# Mutational analysis of a nanobody against a bacteriocin immunity protein

The starting design was a 120-residue nanobody that rested its second and third complementarity-determining regions (CDR2 and CDR3) against helices of the bacteriocin immunity protein from Pediococcus argentinicus. Every structure and binding effect described here was computed rather than measured.

Target sequence: MTKRAAALLKKMDNVLENEDIRDNERQILEASKKELVKSGNDLREAAQLESILRPYALKQSLSKPMGLFYNDLGSQYGNRRGTFIFPMF

Starting nanobody: QVQLQESGGGLVQPGGSLRLSCAASGSFNTPDSVGWYRQAPGKQREQVATIFTIYLMIYADSVKGRFTISRDNAKNTVYLQMNSLKPEDTAVYYCNADSLRSWHSVSDSWGQGTQVTVSS

Modelled complex:
């Protein structure tokens, strides 16, 4: 497991310890954590997790801890997922 | 635009079973997620079950082990199998679908709802 993957896992564990996250958010994070531990593929798991959480974020329906985690996830992995984001002109 | 039609609601005795269907039509791509929500009179709408992928389904604690969400992509339909029904499951059940339209936009579609009544 890479240093970056281990850092993501630690962040996920920290969020899972927070009692303020919603039950649906806990289930999403636990499933992603299982796959990350199994595969070590943090790029794939971050991309999947971002995709699952983005609709909730756009609707402003994430809990505070999950919102912070989501923003950090985007900051750490936004350019590493091979996704190309441009302003539309 | 995606249109959602729920069906399968009704009156059932405690311990009984129902299967709800959420059929999607219109300008339709496969949604990123499809969920069932319910609202009892005087209560806030609550999440019941959501399917994201064939490996990721989430459930409210109150329905785990009794309800199963599934998807049939060939029919563009999501099902909620509800077993061991209890009076507290009485509510209007709504289907919701989320589709990412772009990086910054999500399409959020809701059905009209179907009544489930569990009467002792």
């Amino acid at each position: 497991m890479t240093k970056r993957a281990a850092a993501l896992l630690k962040k996920m564990d920290n969020v899972l310890e927070n009692e303020d996250i919603r039950d649906n958010e806990r289930q999403i994070l636990e499933a992603s954590k299982k796959e990350l531990v199994k595969s070590g593929n943090d790029l794939r798991e971050a991309a999947q997790l971002e995709s699952i959480l983005r609709p909730y974020a756009l609707k402003q329906s994430l809990s505070k801890p999950m919102g912070l985690f989501y923003n950090d996830l985007g900051s750490q992995y936004g350019n590493r997922r091979g996704t190309f984001i441009f302003p539309m002109f | 635009q995606v249109q959602l039609q729920e069906s399968g609601g009704g009156l059932v005795q405690p311990g009984g079973s129902l299967r709800l269907s959420c059929a999607a039509s219109g300008s339709f791509n496969t949604p990123d997620s499809v969920g069932w929500y319910r609202q009892a009179p005087g209560k806030q709408r609550e999440q019941v079950a959501t399917i994201f992928t064939i490996y990721l389904m989430i459930y409210a604690d109150s329905v785990k082990g009794r309800f199963t969400i599934s998807r049939d992509n060939a029919k563009n339909t999501v099902y909620l199998q509800m077993n061991s029904l209890k009076p507290e499951d009485t509510a209007v059940y709504y289907c919701n679908a989320d589709s990412l339209r772009s990086w910054h936009s999500v399409s959020d579609s809701w059905g009209q709802g179907t009544q489930v009544t569990v009467s002792s």

Residues were numbered sequentially along each chain, without an antibody numbering scheme. In CDR2, Phe52 lay against target Ile28, Ile52 and Tyr56, Leu56 met target Ala31, and Ile58 touched target Asn24 and Gln27. The backbone of binder Tyr59 also hydrogen-bonded to that glutamine, while framework Asp61 sat near the like-charged target Asp23. In CDR3, Asp98 paired with target Lys59, and binder Leu100, Trp103 and Val106 together covered target Glu50, Arg54, Pro55 and Leu58. Each new design was made from, and compared with, the best so far, termed the incumbent.

## Aspartate 98 to valine

The first design changed binder aspartate 98 to valine, removing the salt bridge to target Lys59. Predicted engagement of the target intensified, and this design became the incumbent. Val98 packed against target Pro55, and the backbone of binder Ser102 gained a hydrogen bond to target Arg54. A nonpolar contact with the proline ring was perhaps worth more than an ion pair competing with water.

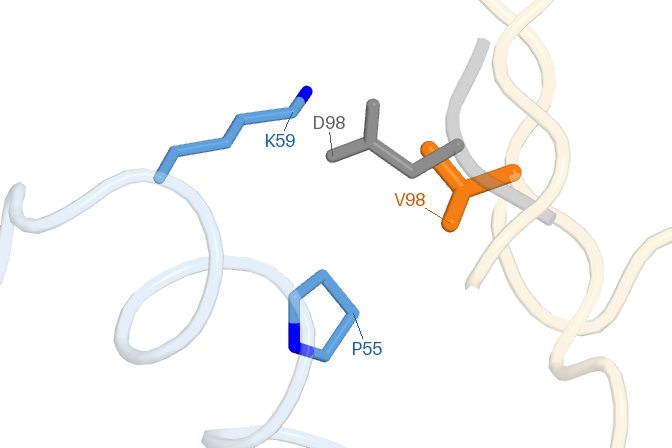
Aspartate 98 to valine, with the old side chain in gray, the new one in orange, and target Pro55 and Lys59 in blue. Throughout, dashed lines are the polar contacts of just the one model drawn; the text goes by what most predictions agree on, which may be fewer bonds.

## Threonine 53 to phenylalanine

Binder threonine 53, which had no stable target contact, was mutated to phenylalanine. Modelled binding deteriorated relative to the incumbent, and threonine was kept. Phe53 did reach target Ile52, so the cost of accommodating a bulky ring may have outweighed the added hydrophobic contact.

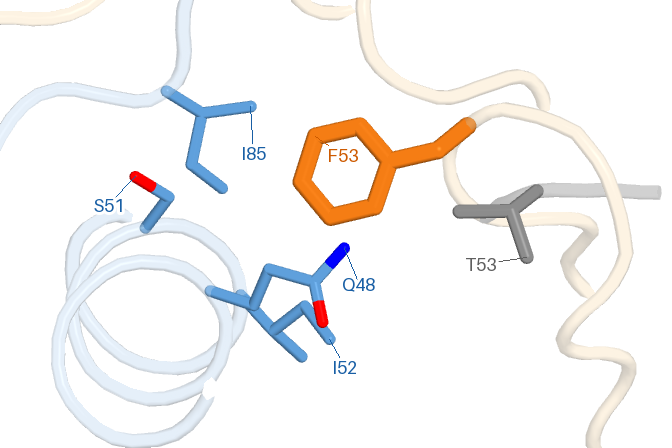
Threonine 53 to phenylalanine, with target Gln48, Ser51, Ile52 and Ile85.

## Tryptophan 103 to arginine

Binder tryptophan 103, which lay against target Ile85 in the incumbent, was changed to arginine. The prediction was that this nanobody might well bind more avidly, and the mutation was carried forward. Arg103 only grazed target Arg54 and Leu58, contacts that did not explain the gain. A flexible, charged side chain possibly suited a peripheral position better than an indole.

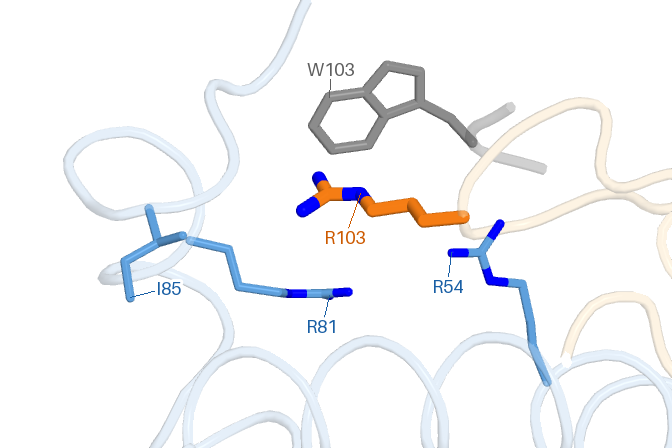
Tryptophan 103 to arginine, with target Arg54, Arg81 and Ile85.

## Aspartate 32 to asparagine

In CDR1, aspartate 32, which lacked a consistent target partner, was mutated to asparagine. In the model this likely left complex formation about as favorable as before, and the incumbent stood. Asn32 hydrogen-bonded to the backbone of target Ser51 and touched target Pro55, and in a shifted pose binder Phe52 reached target Tyr56. However, binder Leu56, Leu100 and Ser102 lost their respective contacts with target Ala31, Ser51 and Arg54, so gains and losses apparently cancelled.

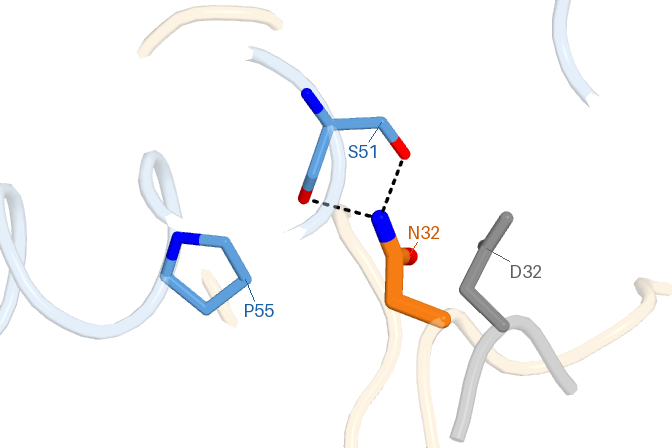
Aspartate 32 to asparagine, with target Ser51 and Pro55.

## Isoleucine 58 to leucine

Binder isoleucine 58, then resting on target Asn24, Gln27 and Ile28, was changed to leucine. In essence, this pushed predicted binding downward, and the mutation was dropped. Leu58 retained target Gln27 and Ile28 but lost Asn24, and binder Leu56 parted from target Ala31. Because the two side chains are isomers, the result suggested that shape mattered here.

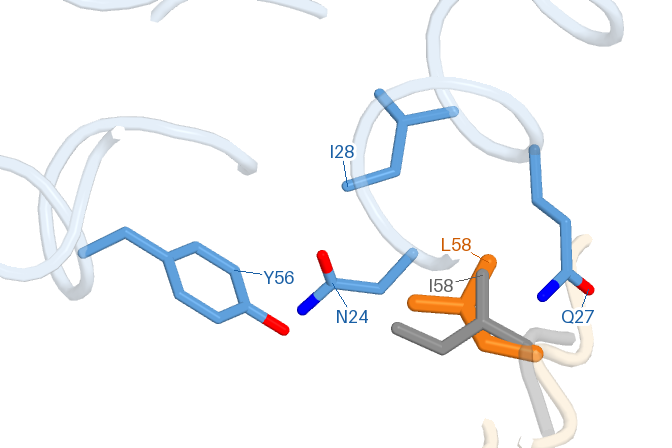
Isoleucine 58 to leucine, with target Asn24, Gln27, Ile28 and Tyr56.

## Isoleucine 58 to glutamine and histidine 104 to leucine

This design combined binder isoleucine 58 to glutamine with histidine 104 to leucine. The isoleucine had contacted target Asn24, Gln27 and Ile28, whereas the histidine had only brushed target Leu58. Computed engagement waned sharply, and neither mutation was kept. The nanobody could not be placed reliably on the target. Putting a polar amide at a packing position was a plausible cause, but the two mutations were not separated.

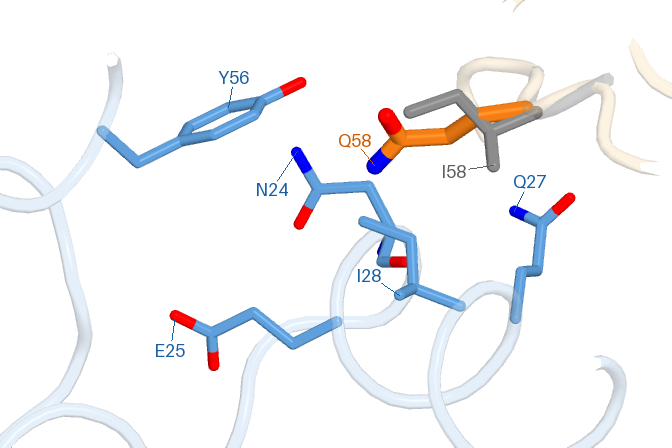
Isoleucine 58 to glutamine, superimposed on the earlier design's pose, with target Asn24, Glu25, Gln27, Ile28 and Tyr56.

## Phenylalanine 52 to tyrosine and aspartate 108 to glycine

Binder phenylalanine 52, seated on target Ile28 and Ile52, was mutated to tyrosine, and aspartate 108, salt-bridged to target Lys59, to glycine. Predicted binding fell below that of the incumbent, which was retained. Tyr52 kept both isoleucine contacts and added packing and a hydrogen bond with target Tyr56, while Gly108 made no lasting contact. The lost salt bridge, a looser CDR3 or the cost of burying a hydroxyl could each have contributed.

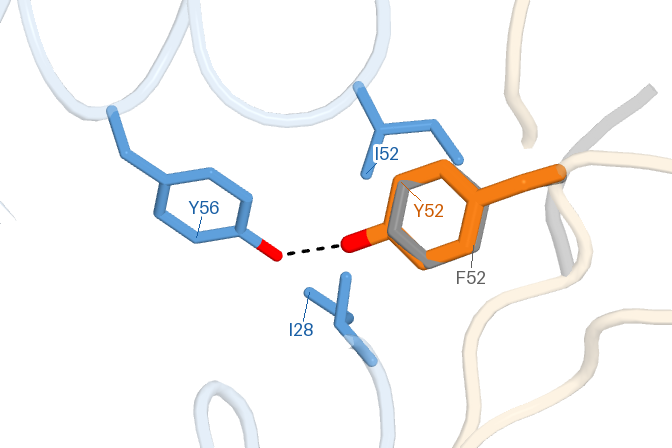
Phenylalanine 52 to tyrosine, with target Ile28, Ile52 and Tyr56.

## Proline 31 to isoleucine and aspartate 32 to asparagine

Binder proline 31 to isoleucine was paired with aspartate 32 to asparagine, at CDR1 positions that had no stable hold on the target. By prediction, the nanobody might well bind more avidly with this pair, and both mutations entered the incumbent.

The pose shifted. Ile31 packed against Met88 and Phe89 in the target's C-terminal loop and formed a backbone-to-backbone hydrogen bond with the methionine, while Asn32 bonded to both the backbone and side chain of target Ser51. Binder Phe28 reached target Phe89, and binder Val34 and Ile51 reached target Met88, although binder Leu100 and Ser102 again let go of target Ser51 and Arg54. Since the asparagine alone had been neutral, the gain seemed to require Ile31, perhaps in concert with Asn32. Replacing proline frees a backbone amide, and with a larger hydrophobic side chain this may have helped CDR1 capture the target's tail.

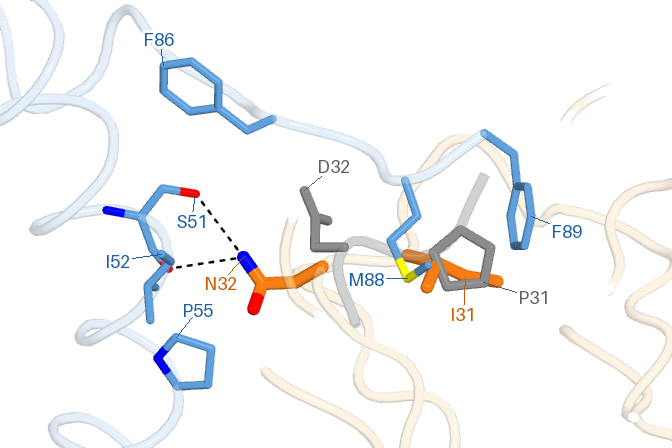
Proline 31 to isoleucine and aspartate 32 to asparagine, with target Ser51, Ile52, Pro55, Phe86, Met88 and Phe89.

## Serine 33 to threonine and isoleucine 58 to valine

Binder serine 33, in marginal contact with target Met88, was changed to threonine, and isoleucine 58, now on target Asn24 and Gln27, to valine. The pair was predicted to disfavor complex formation strongly and was discarded. Val58 kept the same partners and Thr33 skimmed target Tyr56, but binder Ile31 and Val34 lost target Met88, and binder Asn32 lost its bond to the side chain of target Ser51. This pointed to a disturbed CDR1, though either mutation could have been responsible.

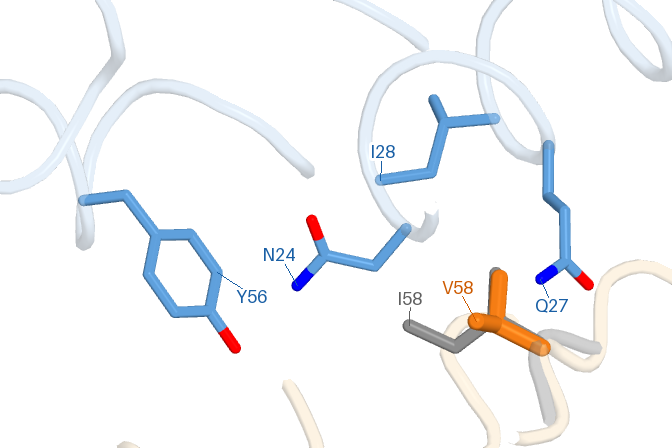
Isoleucine 58 to valine, with target Asn24, Gln27, Ile28 and Tyr56.

## Serine 33 to aspartate

Binder serine 33, at the edge of target Met88, was next mutated to aspartate. Put simply, this drove computed binding down, and serine stayed. Asp33 packed against and hydrogen-bonded to target Tyr56, and binder Thr53 met target Phe86. Meanwhile, binder Asn32 traded its bonds with target Ser51 for the backbone of target Ile52, and binder Ile31 stopped packing against target Met88. The larger, charged residue seemingly gained contacts at its neighbors' expense.

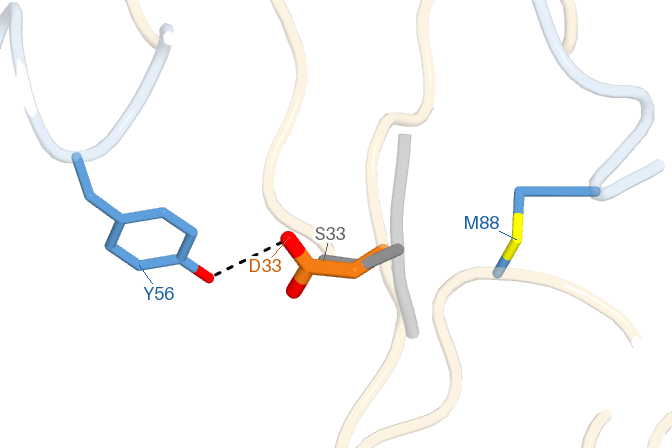
Serine 33 to aspartate, with target Tyr56 and Met88.

## Phenylalanine 52 to glycine

Mutating binder phenylalanine 52 to glycine removed the ring that lay on target Ile28, Ile52 and Tyr56. Predicted engagement waned drastically, and the design was set aside. No dependable pose emerged, consistent with the ring serving as a hydrophobic anchor.

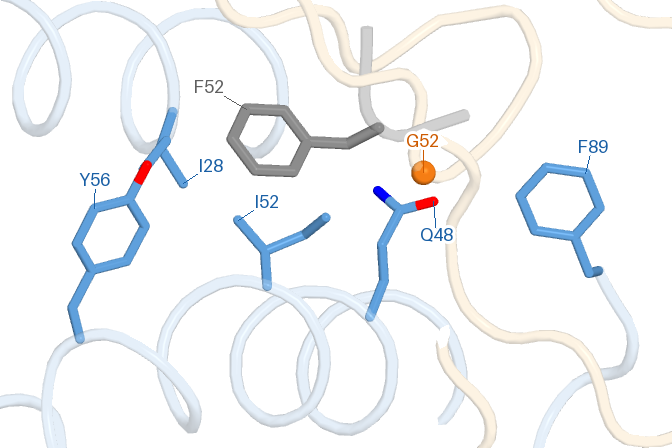
Phenylalanine 52 to glycine, with target Ile28, Gln48, Ile52, Tyr56 and Phe89.

## Methionine 57 to threonine and valine 106 to alanine

Binder methionine 57, which scarcely reached target Gln27, was changed to threonine, and valine 106, which covered target Pro55, Leu58 and Lys59, to alanine. Modelled binding deteriorated greatly, and the incumbent remained. Thr57 was similarly peripheral, and Ala106 no longer reached target Lys59. Binder Ile31, Val34 and Ile51 all lost their packing with target Met88, although framework Arg71 gained target Phe89. Thinner CDR3 packing may have unsettled the wider interface, but neither mutation was tested alone.

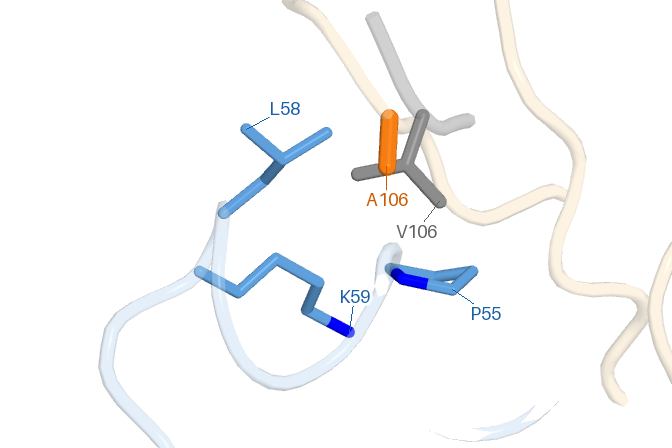
Valine 106 to alanine, with target Pro55, Leu58 and Lys59.

## Phenylalanine 52 to valine

Binder phenylalanine 52, spanning target Ile28, Ile52 and Tyr56, was mutated to valine. The resulting nanobody was expected to bind far less avidly and was not retained. Val52 reached only target Ile52, and binder Asn32 lost its bond to the side chain of target Ser51, while binder Ile58 picked up target Ile28. Valine, although hydrophobic, was probably too short to cover this patch.

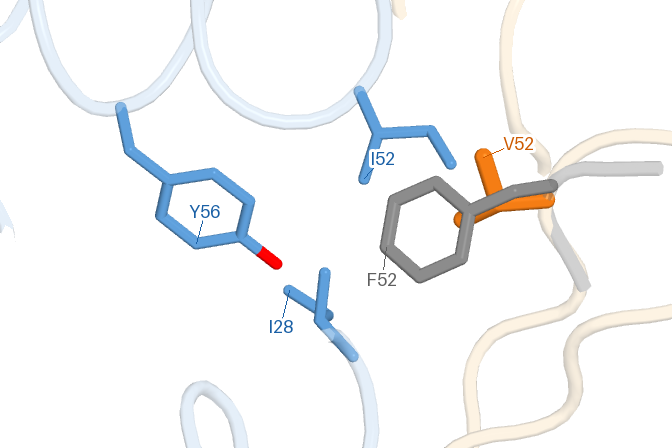
Phenylalanine 52 to valine, with target Ile28, Ile52 and Tyr56.

## Threonine 30 to glycine

Binder threonine 30, a CDR1 residue without a persistent target contact, was changed to glycine. According to the model this likely favored complex formation, and the design became the incumbent. Gly30 had no stable partner either, and binder Ile51 lost target Met88, so the contacts offered no explanation. Glycine may have eased backbone strain beside binder Ile31 and Asn32.

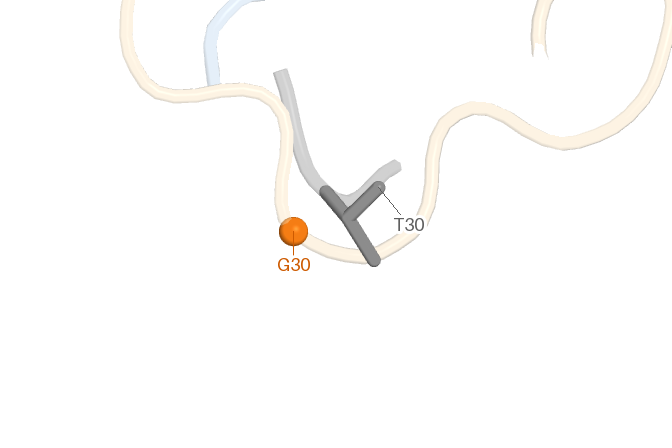
Threonine 30 to glycine, with no target residue near enough to be drawn.

## Isoleucine 58 to phenylalanine

Binder isoleucine 58, by then touching only target Gln27, was mutated to phenylalanine. In short, this sent predicted binding steeply downward, and isoleucine was kept. Phe58 spread over target Asp23, Asn24 and Gln27, and binder Tyr55 gained target Glu35 and Gln48. However, binder Lys64 lost its salt bridge to target Asp23, and binder Phe28 and Val34 separated from target Phe89 and Met88, respectively. The ring may have levered the nanobody away from more valuable contacts.

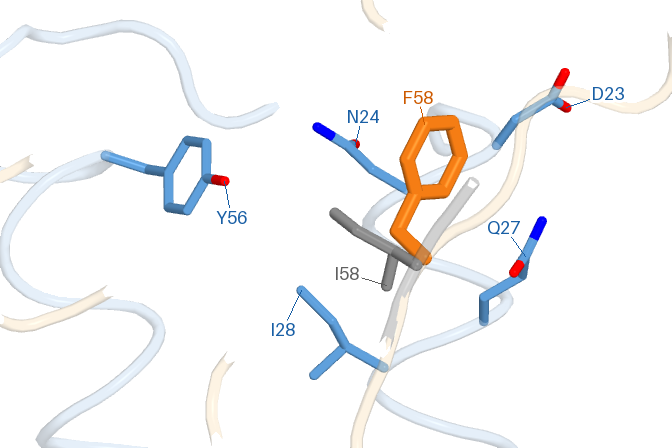
Isoleucine 58 to phenylalanine, with target Asp23, Asn24, Gln27, Ile28 and Tyr56.

## Phenylalanine 52 to tryptophan and arginine 103 to glutamate

Binder phenylalanine 52 to tryptophan was combined with arginine 103 to glutamate. The phenylalanine had covered target Ile28, Ile52 and Tyr56, and the arginine had rested on target Arg54, close to its positive charge and that of target Arg81. Computed engagement weakened greatly, and the incumbent stood. Trp52 kept both isoleucines but lost target Tyr56, while Glu103 merely brushed target Arg54 and Leu58 and formed no salt bridge. The indole may have fitted poorly, but its effect could not be separated from the charge reversal.

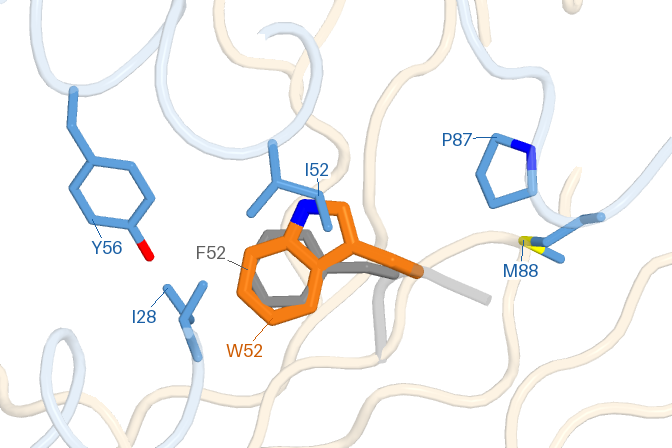
Phenylalanine 52 to tryptophan, with target Ile28, Ile52, Tyr56, Pro87 and Met88.

## The final design and the target's preferences

The best design overall carried threonine 30 to glycine, proline 31 to isoleucine, aspartate 32 to asparagine, aspartate 98 to valine and tryptophan 103 to arginine. It was predicted to bind far better than the starting nanobody, through a confidently modelled interface.

Final nanobody: QVQLQESGGGLVQPGGSLRLSCAASGSFNGINSVGWYRQAPGKQREQVATIFTIYLMIYADSVKGRFTISRDNAKNTVYLQMNSLKPEDTAVYYCNAVSLRSRHSVSDSWGQGTQVTVSS

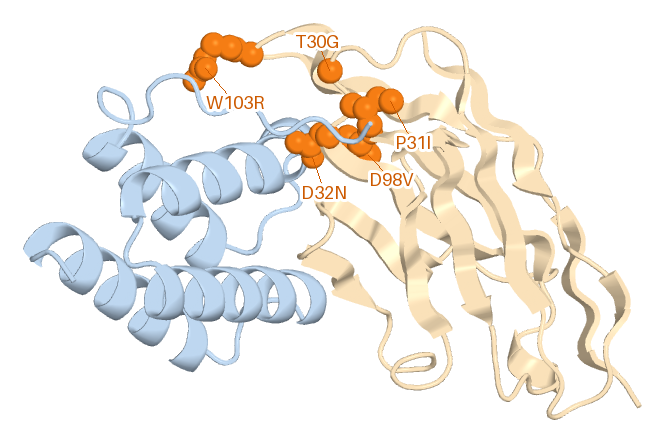
The whole final complex, with the target in pale blue, the binder in pale orange and the side chains that differ from the start as orange spheres.

On the target's helices, the predictions favored closely fitted hydrophobic side chains. In CDR2, these were Phe52 across target Ile28, Ile52 and Tyr56, and Ile58 beside target Gln27. Every design that altered either fared worse, although several carried a second mutation. In CDR3, the favored arrangement placed aliphatic Val98, Leu100 and Val106 around target Pro55, with binder Asp108 paired to target Lys59 and arginine preferred to tryptophan at binder position 103.

The predictions also favored enclosing target Met88 and Phe89 with binder Phe28, Ile31 and Val34, supported by framework residues including Arg71 and Val78. The preferred CDR1 had a flexible Gly30, an Asn32 hydrogen-bonded to target Ser51, and a small Ser33. The models argued against an aromatic ring at binder position 53 or 58, a small residue at 52 or an acid at 33, and against new contacts gained at the expense of the hold on the target's C-terminal tail.